A lysine flanked by two serines marks one loop of the target, a BrnT family toxin from Mycobacteriaceae. The site also takes in hydrophobic strands and a helix bearing arginines and histidines.

Target sequence: MAMIWDTDRDEHLARHGVTIAQAEEALADPDRVVFIPDYKSKSGRSIRTIGFSSSFGDVLAVFTVQFEGDVYGLTAFRADKRDRGHYIEGGY

Starting nanobody: DVQLVESGGGLVQAGGSLRLSCAASGFIPNILVDYWGRQAPGKGREWVSDITVDIDEIYYASSVKGRFTISRDNAKNTLYLQMNNLKPEDTALYYCVKEWLSSGRYRKVWGQGTQVTVSS

Modelled complex:
């Protein structure tokens, strides 16, 4: 299963104040909390990862989507209060 | 072949309101992002607002936050932009973009746009 970021994703993330590199740091955080599927996903295909990004300097919520056997980067933004709570508690 | 058609543009006085719509001519499975952009005469394209469809996350450009509201009718797959307290600097061609996954690739389609003109 490959993780794919298209170049259009960096423009999208930049509108939210996040770089792909920062999102990847959060995805690699050994203390990350992962929801499969994301609890807000209407399709059941979105994955929410809550992890710390050292270059961003805070906890991010990073969203990926499963499609045809691969995982695609979707969006990312600074974690809100709910997701920060999940990160602190180690999530469920 | 999917086509996007914007409507709802026109001439309005400063302080006025308009509601833009973006309808798709065909089915788009697995929509990721819907967004509105605009292009003022002689200027580059500016992103206005987006919605990440599967998780209902919405963002606005700072220049329109608090005045514009993006929304969707999921049953009709129609994107809307409610524009309030319009200013002359909002004058632009407004276009919608829909983005999805197909055949292992990100796909994107652009509308032709609808003109919004705000007089002082």
């Amino acid at each position: 299963m490959a993780m794919i970021w298209d170049t259009d994703r960096d423009e999208h993330l930049a509108r939210h104040g996040v770089t792909i590199a920062q999102a990847e740091e959060a995805l690699a955080d050994p203390d990350r909390v992962v929801f499969i599927p994301d609890y807000k996903s209407k399709s059941g295909r979105s994955i929410r990862t809550i992890g710390f990004s050292s270059s961003f300097g805070d906890v991010l919520a990073v969203f990926t989507v499963q499609f045809e056997g691969d995982v695609y980067g979707l969006t990312a933004f600074r974690a809100d209060k709910r997701d920060r709570g999940h990160y602190i508690e180690g999530g469920y | 072949d999917v086509q996007l058609v914007e409507s709802g543009g026109g001439l309005v006085q400063a302080g006025g309101s308009l509601r833009l719509s973006c309808a798709a001519s065909g089915f788009i499975p697995n929509i990721l992002v819907d967004y509105w952009g605009r292009q003022a005469p002689g200027k580059g394209r500016e992103w206005v607002s987006d919605i990440t469809v599967d998780i209902d996350e919405i963002y606005y450009a700072s220049s329109v936050k608090g005045r514009f509201t993006i929304s969707r009718d999921n049953a009709k797959n129609t994107l809307y932009l409610q524009m309030n307290n319009l200013k002359p600097e909002d004058t632009a061609l407004y276009y919608c973009v829909k983005e999805w996954l197909s055949s292992g690739r990100y796909r994107k389609v652009w509308g032709q746009g609808t003109q919004v003109t705000v007089s002082s």

All structures and changes in binding here come from computation, not measurement. Numbering is sequential along each chain, and substitutions are always in the binder. Initially, CDR2 meets the target's Lys42 loop and nearby strands, while CDR3 reaches target Asp8, Arg9 and Tyr72.

Applied to the starting design, Ile58→Thr is predicted to favor binding. Neither side chain at this CDR2 position keeps steady contact with the target, so the effect may be indirect: neighboring Glu57 gains a salt bridge to target Arg48, and binder Thr52 and Ile55 add packing. Thr58 is carried forward.

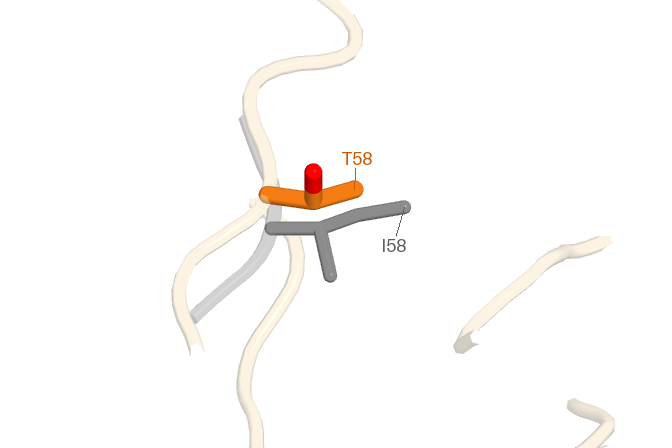
Ile58→Thr, old side chain gray and new orange, with no target residue (blue in other close-ups) near enough to draw. Only one of the repeated predictions is pictured each time, with dashes for its possible hydrogen bonds; some don't hold up in repeat predictions, and the text doesn't count them.

The predicted consequence of Leu32→Met/Asp54→Leu is greatly weakened binding. In CDR1, Leu32 rests on target Leu74; in CDR2, Asp54 hydrogen-bonds to target Ser41, Ser43, Ser46 and the loop backbone. The candidate cannot be placed reliably, perhaps because leucine's side chain accepts no hydrogen bonds.

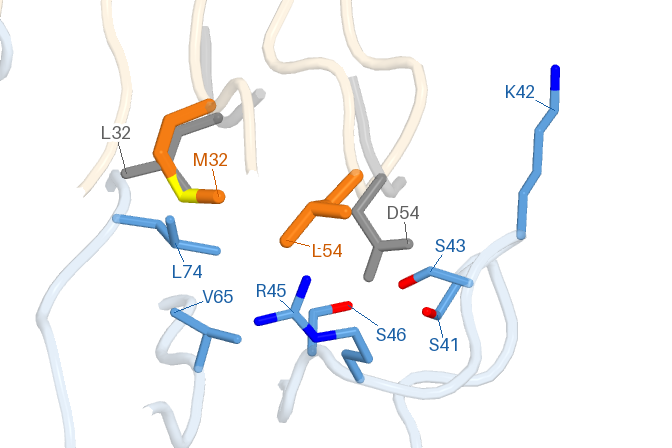
Leu32→Met/Asp54→Leu with target Ser41, Ser43, Ser46 and Leu74.

If Asp50→Ser is made, binding is expected to be much poorer. This CDR2 aspartate lies against target His12 and hydrogen-bonds to His16. Serine only grazes target Arg15, suggesting that a short, neutral side chain cannot hold the histidines.

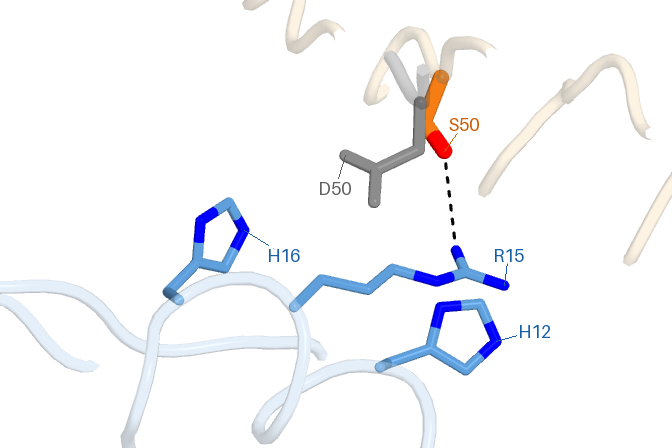
Asp50→Ser with target His12, Arg15 and His16.

Applied to the best design so far, Val33→Ile/Asp54→Leu/Glu99→Thr strongly disfavors predicted binding. No dependable complex emerges. Besides removing the loop-binding aspartate, the substitutions alter CDR1's contact with target His12 and remove the CDR3 acid paired with target Arg9, so the blame cannot be divided.

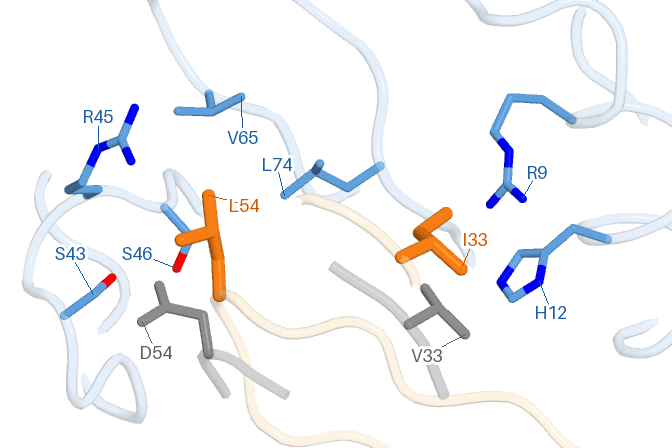
Val33→Ile/Asp54→Leu with target His12, Ser43 and Ser46.

The computed consequence of Tyr35→Asp/Asp50→Glu/Val53→Tyr is weakened binding. Both new acids form salt bridges with target Arg15, which CDR1's Tyr35 only brushed. Glu50 also hydrogen-bonds to both target histidines, and Tyr53's backbone to target Lys42. These gains leave the loss unexplained, though binder Arg72 now approaches that lysine and may repel it.

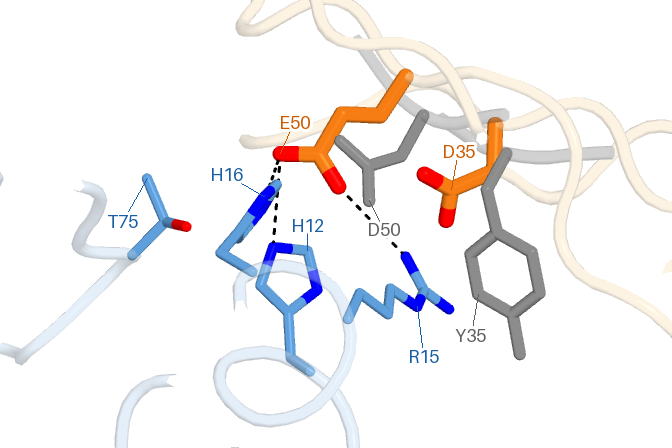
Tyr35→Asp/Asp50→Glu with target His12, Arg15 and His16.

With Tyr35→Leu/Tyr59→Phe/Leu101→Tyr, binding is expected to be poorer. Position 35 stays marginal, CDR2's Phe59 keeps target His16 and adds Phe77, and CDR3's Tyr101 retains target Phe67 and Tyr72 while hydrogen-bonding to Asp6. The cost may lie elsewhere, as binder Glu57 and Asn30 lose their bonds to target Arg48 and Arg45, respectively.

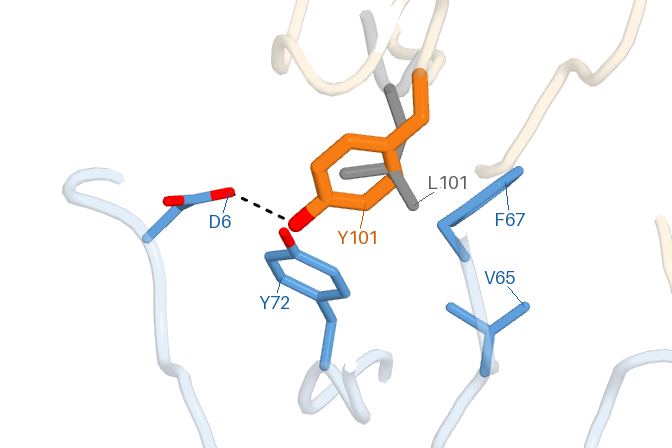
Leu101→Tyr with target Asp6, Phe67 and Tyr72.

Applied to the best design so far, Glu57→Arg/Gly104→Met/Lys108→His is predicted to disfavor binding heavily. Arg57 still touches target Phe77 but forfeits the salt bridges to Lys40 and Arg48, making charge reversal a plausible cause. In CDR3, Met104 loses glycine's backbone hydrogen bond to target Tyr72, while His108 settles against target Asp8.

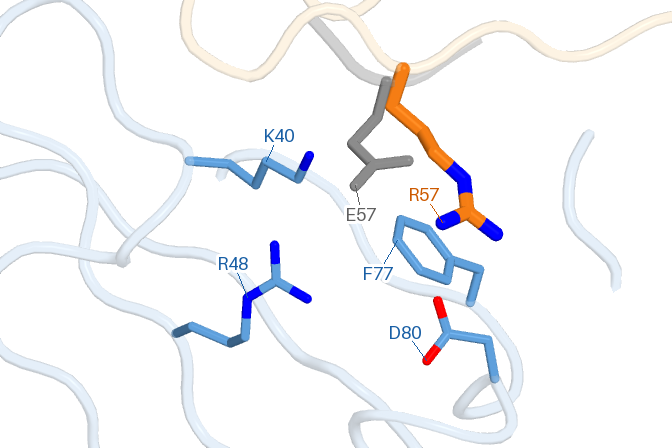
Glu57→Arg with target Lys40, Arg48 and Phe77.

The modelled consequence of Asp54→Thr is greatly weakened binding. This substitution alone leaves the nanobody without a reliable placement. A carboxylate can accept hydrogen bonds from several serine hydroxyls and backbone amides at once, and threonine's lone hydroxyl probably cannot satisfy the target loop that way.

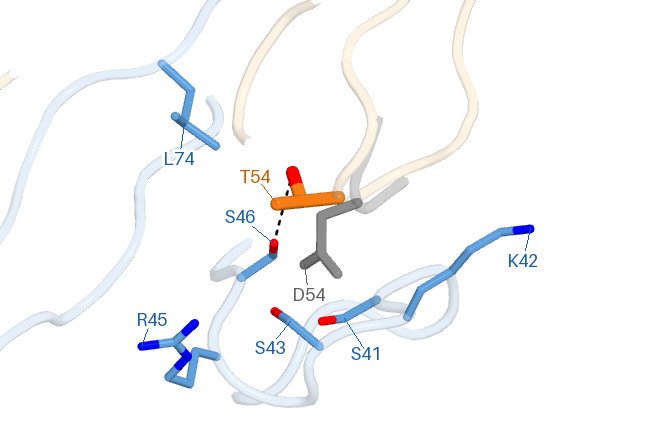
Asp54→Thr with target Ser41, Lys42, Ser43 and Ser46.

If Asp54→Ser/Glu99→Asp is made, predicted binding is far poorer. Serine removes the carboxylate from the target loop, while Asp99 shortens the acid that reached target Arg9. The complex is too uncertain to show whether that salt bridge survives.

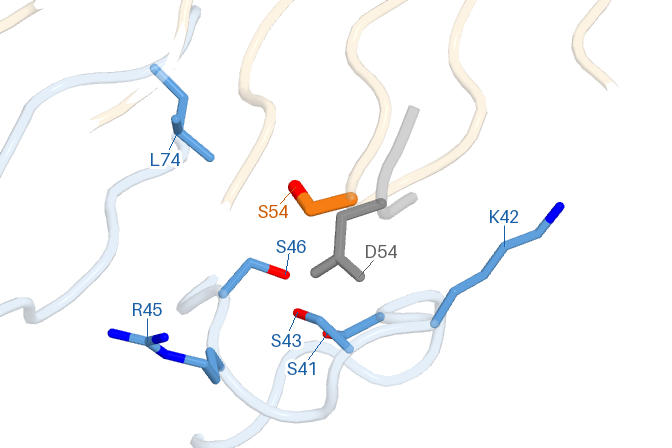
Asp54→Ser with target Ser41, Ser43 and Ser46.

Applied to the best design so far, Ile31→Glu/Thr52→Ile/Glu99→Thr disfavors computed binding. CDR1 position 31 has no steady contact before or after. Ile52 keeps target Thr75 but loses Leu74, and Thr99 gives up the salt bridge to target Arg9. Either loss could contribute.

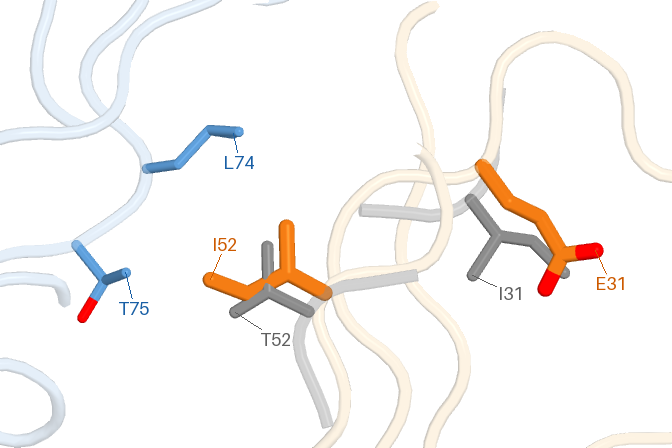
Ile31→Glu/Thr52→Ile with target Leu74 and Thr75.

The predicted consequence of Val33→Glu/Asp54→Asn/Tyr106→His is severely weakened binding. No trustworthy arrangement results. Asparagine keeps aspartate's shape without its charge, Glu33 puts an acid where valine met target His12, and His106 replaces a CDR3 tyrosine bonded to the backbone of target Ile4 and Gly73. Their effects cannot be separated.

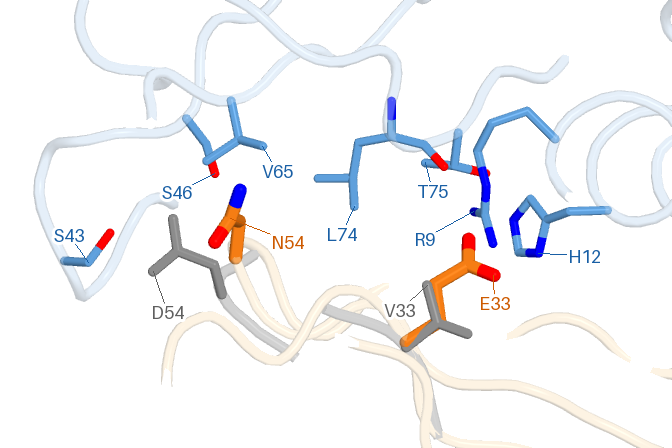
Val33→Glu/Asp54→Asn, overlaid on the earlier pose, with target His12, Ser43 and Ser46.

If Glu57→Leu/Tyr106→Leu is made, binding is expected to be poorer. Leu57 lies against target Phe63 and Phe77 but cannot pair with Lys40 or Arg48. Leu106 holds only target Asp6, losing tyrosine's packing on Arg9 and Tyr72 and its bonds to Ile4 and Gly73. Hydrophobic contact apparently does not cover the combined losses.

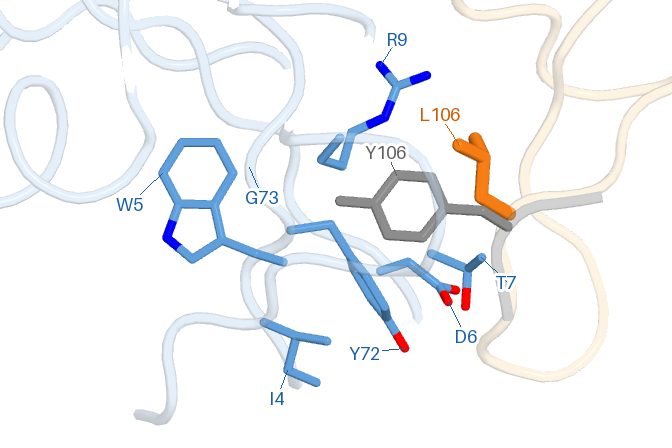
Tyr106→Leu with target Asp6, Arg9 and Tyr72.

Applied to the best design so far, Thr52→Ile/Asp54→Leu sharply disfavors modelled binding. It enlarges the side chain beside target Leu74 and Thr75 and again removes the loop-binding carboxylate. As with the earlier Asp54 replacements, the binder's placement becomes uncertain.

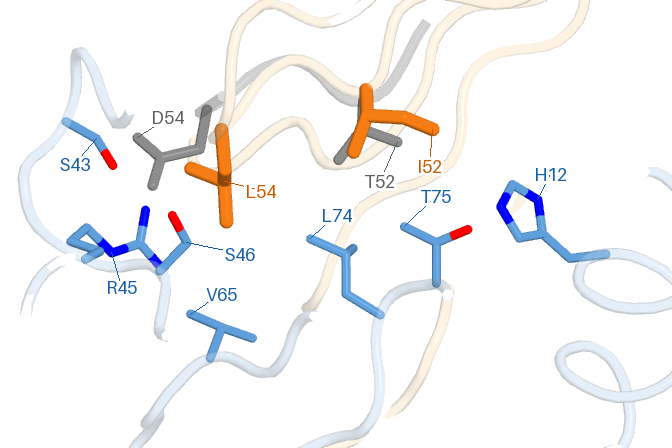
Thr52→Ile/Asp54→Leu with target Ser43, Ser46, Leu74 and Thr75.

The computed consequence of Leu32→Ile/Val53→Ala is roughly preserved binding. Isoleucine covers target Leu74 as leucine did. Val53 only skimmed target Lys42, and Ala53 bonds to it through the backbone, so valine's extra bulk seems dispensable. Neither substitution is kept.

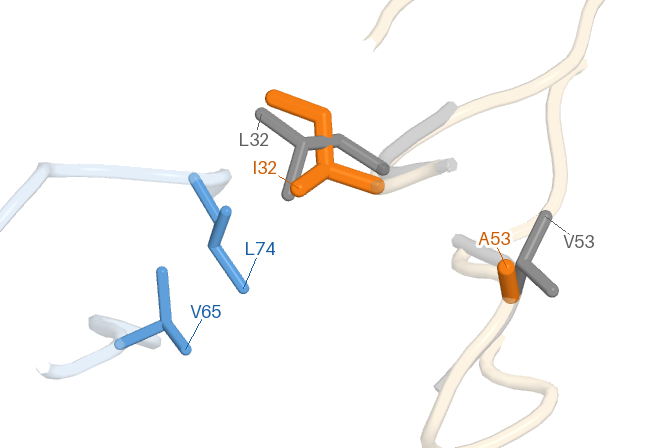
Leu32→Ile/Val53→Ala with target Val65 and Leu74.

If Leu32→Lys/Tyr106→Phe/Lys108→His is made, binding is expected to be better. Lys32 loses leucine's contact with target Leu74. Phe106 gives up target Ile4, Tyr72 and Gly73, but packs against Asp6, Asp8, Arg9 and Leu74, with its backbone bonded to Asp6. His108 packs on and hydrogen-bonds to target Asp8, which lysine scarcely reached. A closer CDR3 fit may explain the gain, though no substitution is isolated. All three are carried forward.

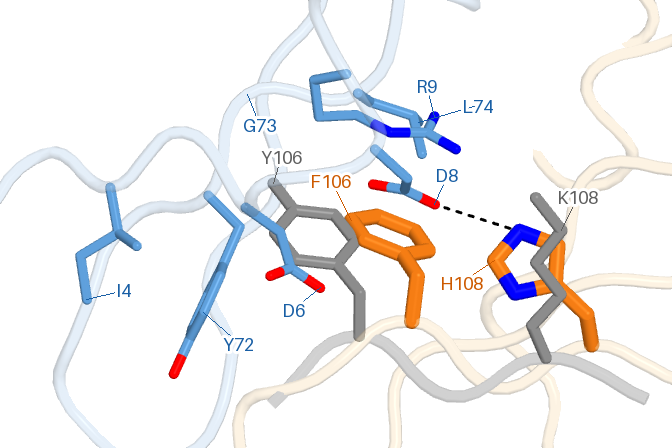
Tyr106→Phe/Lys108→His with target Asp6, Asp8, Arg9 and Leu74.

Applied to the best design so far, Asp50→Tyr/Glu57→Gln/Tyr59→Trp is predicted to disfavor binding strongly. It removes the acids serving target His16, Lys40 and Arg48, and enlarges the ring lying on target His16 and Phe77. Lost charge and crowding are both plausible, but the modelled complex is too doubtful to decide.

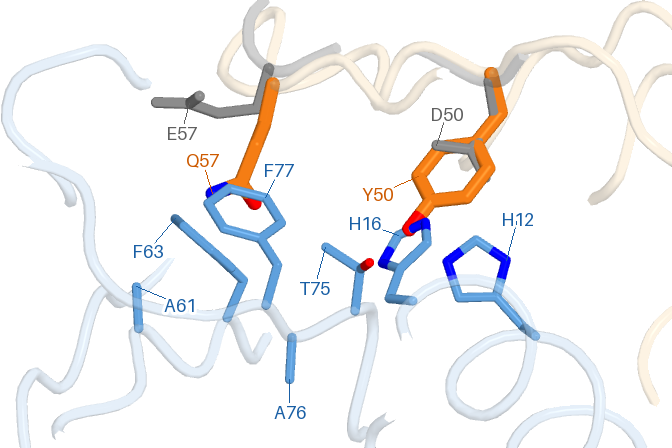
Asp50→Tyr/Glu57→Gln, overlaid on the earlier pose, with target His12, His16, Phe63 and Phe77.

The predicted consequence of Ile31→Val/Asp34→Glu is strengthened binding. Val31 sheds isoleucine's contacts with target Arg45, Val65 and Phe67, and neither acid at 34 has a steady target partner, so direct contacts do not explain it. CDR1 may settle differently, since Lys32 now reaches target Leu74 and Val33 regains target His12. Both substitutions are kept.

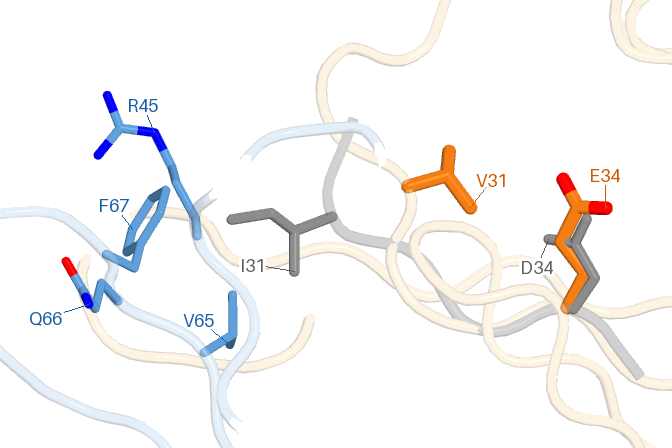
Ile31→Val/Asp34→Glu with target Arg45, Val65 and Phe67.

With Ile55→Val, binding is expected to be comparable. Either CDR2 residue nestles among target Asp38, Lys40, Ser41 and Phe63 and bonds through its backbone to that lysine. The extra methyl group appears to matter little, and Ile55 stays.

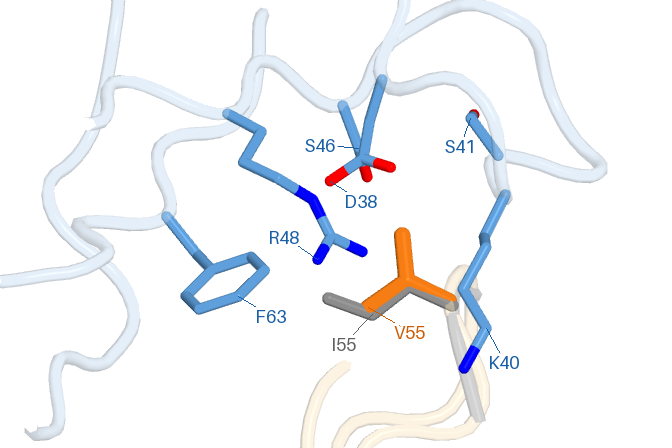
Ile55→Val with target Asp38, Lys40, Ser41 and Phe63.

Applied to the best design so far, Ile55→Thr/Asp56→Gly greatly disfavors predicted binding. Threonine brings a hydroxyl to a position that packed on target Phe63, while glycine removes a salt bridge to target Lys42 and may loosen CDR2. Either could explain why no reliable complex is found.

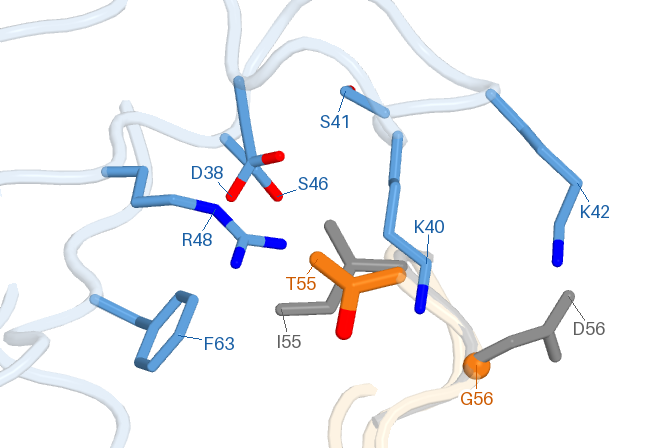
Ile55→Thr/Asp56→Gly, overlaid on the earlier pose, with target Lys40, Lys42 and Phe63.

The best design overall carries Ile31→Val/Leu32→Lys/Asp34→Glu/Ile58→Thr/Tyr106→Phe/Lys108→His. Its interface is confidently modelled, and its predicted binding is far better than the starting nanobody's.

Final sequence: DVQLVESGGGLVQAGGSLRLSCAASGFIPNVKVEYWGRQAPGKGREWVSDITVDIDETYYASSVKGRFTISRDNAKNTLYLQMNNLKPEDTALYYCVKEWLSSGRFRHVWGQGTQVTVSS

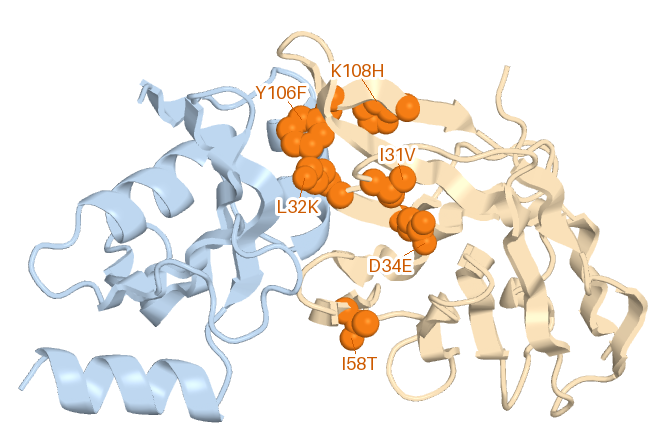
The final complex, target pale blue and binder pale orange, with side chains changed from the start as orange spheres.

The predictions favor, above all, an acidic CDR2: Asp54 for the target's serine-rich loop, Asp50 for target His16 and, on evidence from combined substitutions, Glu57 for target Lys40 and Arg48. Binder position 55 suits isoleucine or valine, with Asp56 beside it pairing with target Lys42.

In CDR3, the favored set is Glu99 against target Arg9, Leu101 on target Phe67 and Tyr72, and the rings of Phe106 and His108 around target Asp8. Binder positions 31, 34 and 58 merit exploring even though they end without steady target contact. The predictions argue against replacing Asp54, even with a small polar residue, shrinking Asp50 to serine, or stripping the charge from Glu57 or Glu99. They also caution that extra salt bridges, such as those to target Arg15, need not make a better design.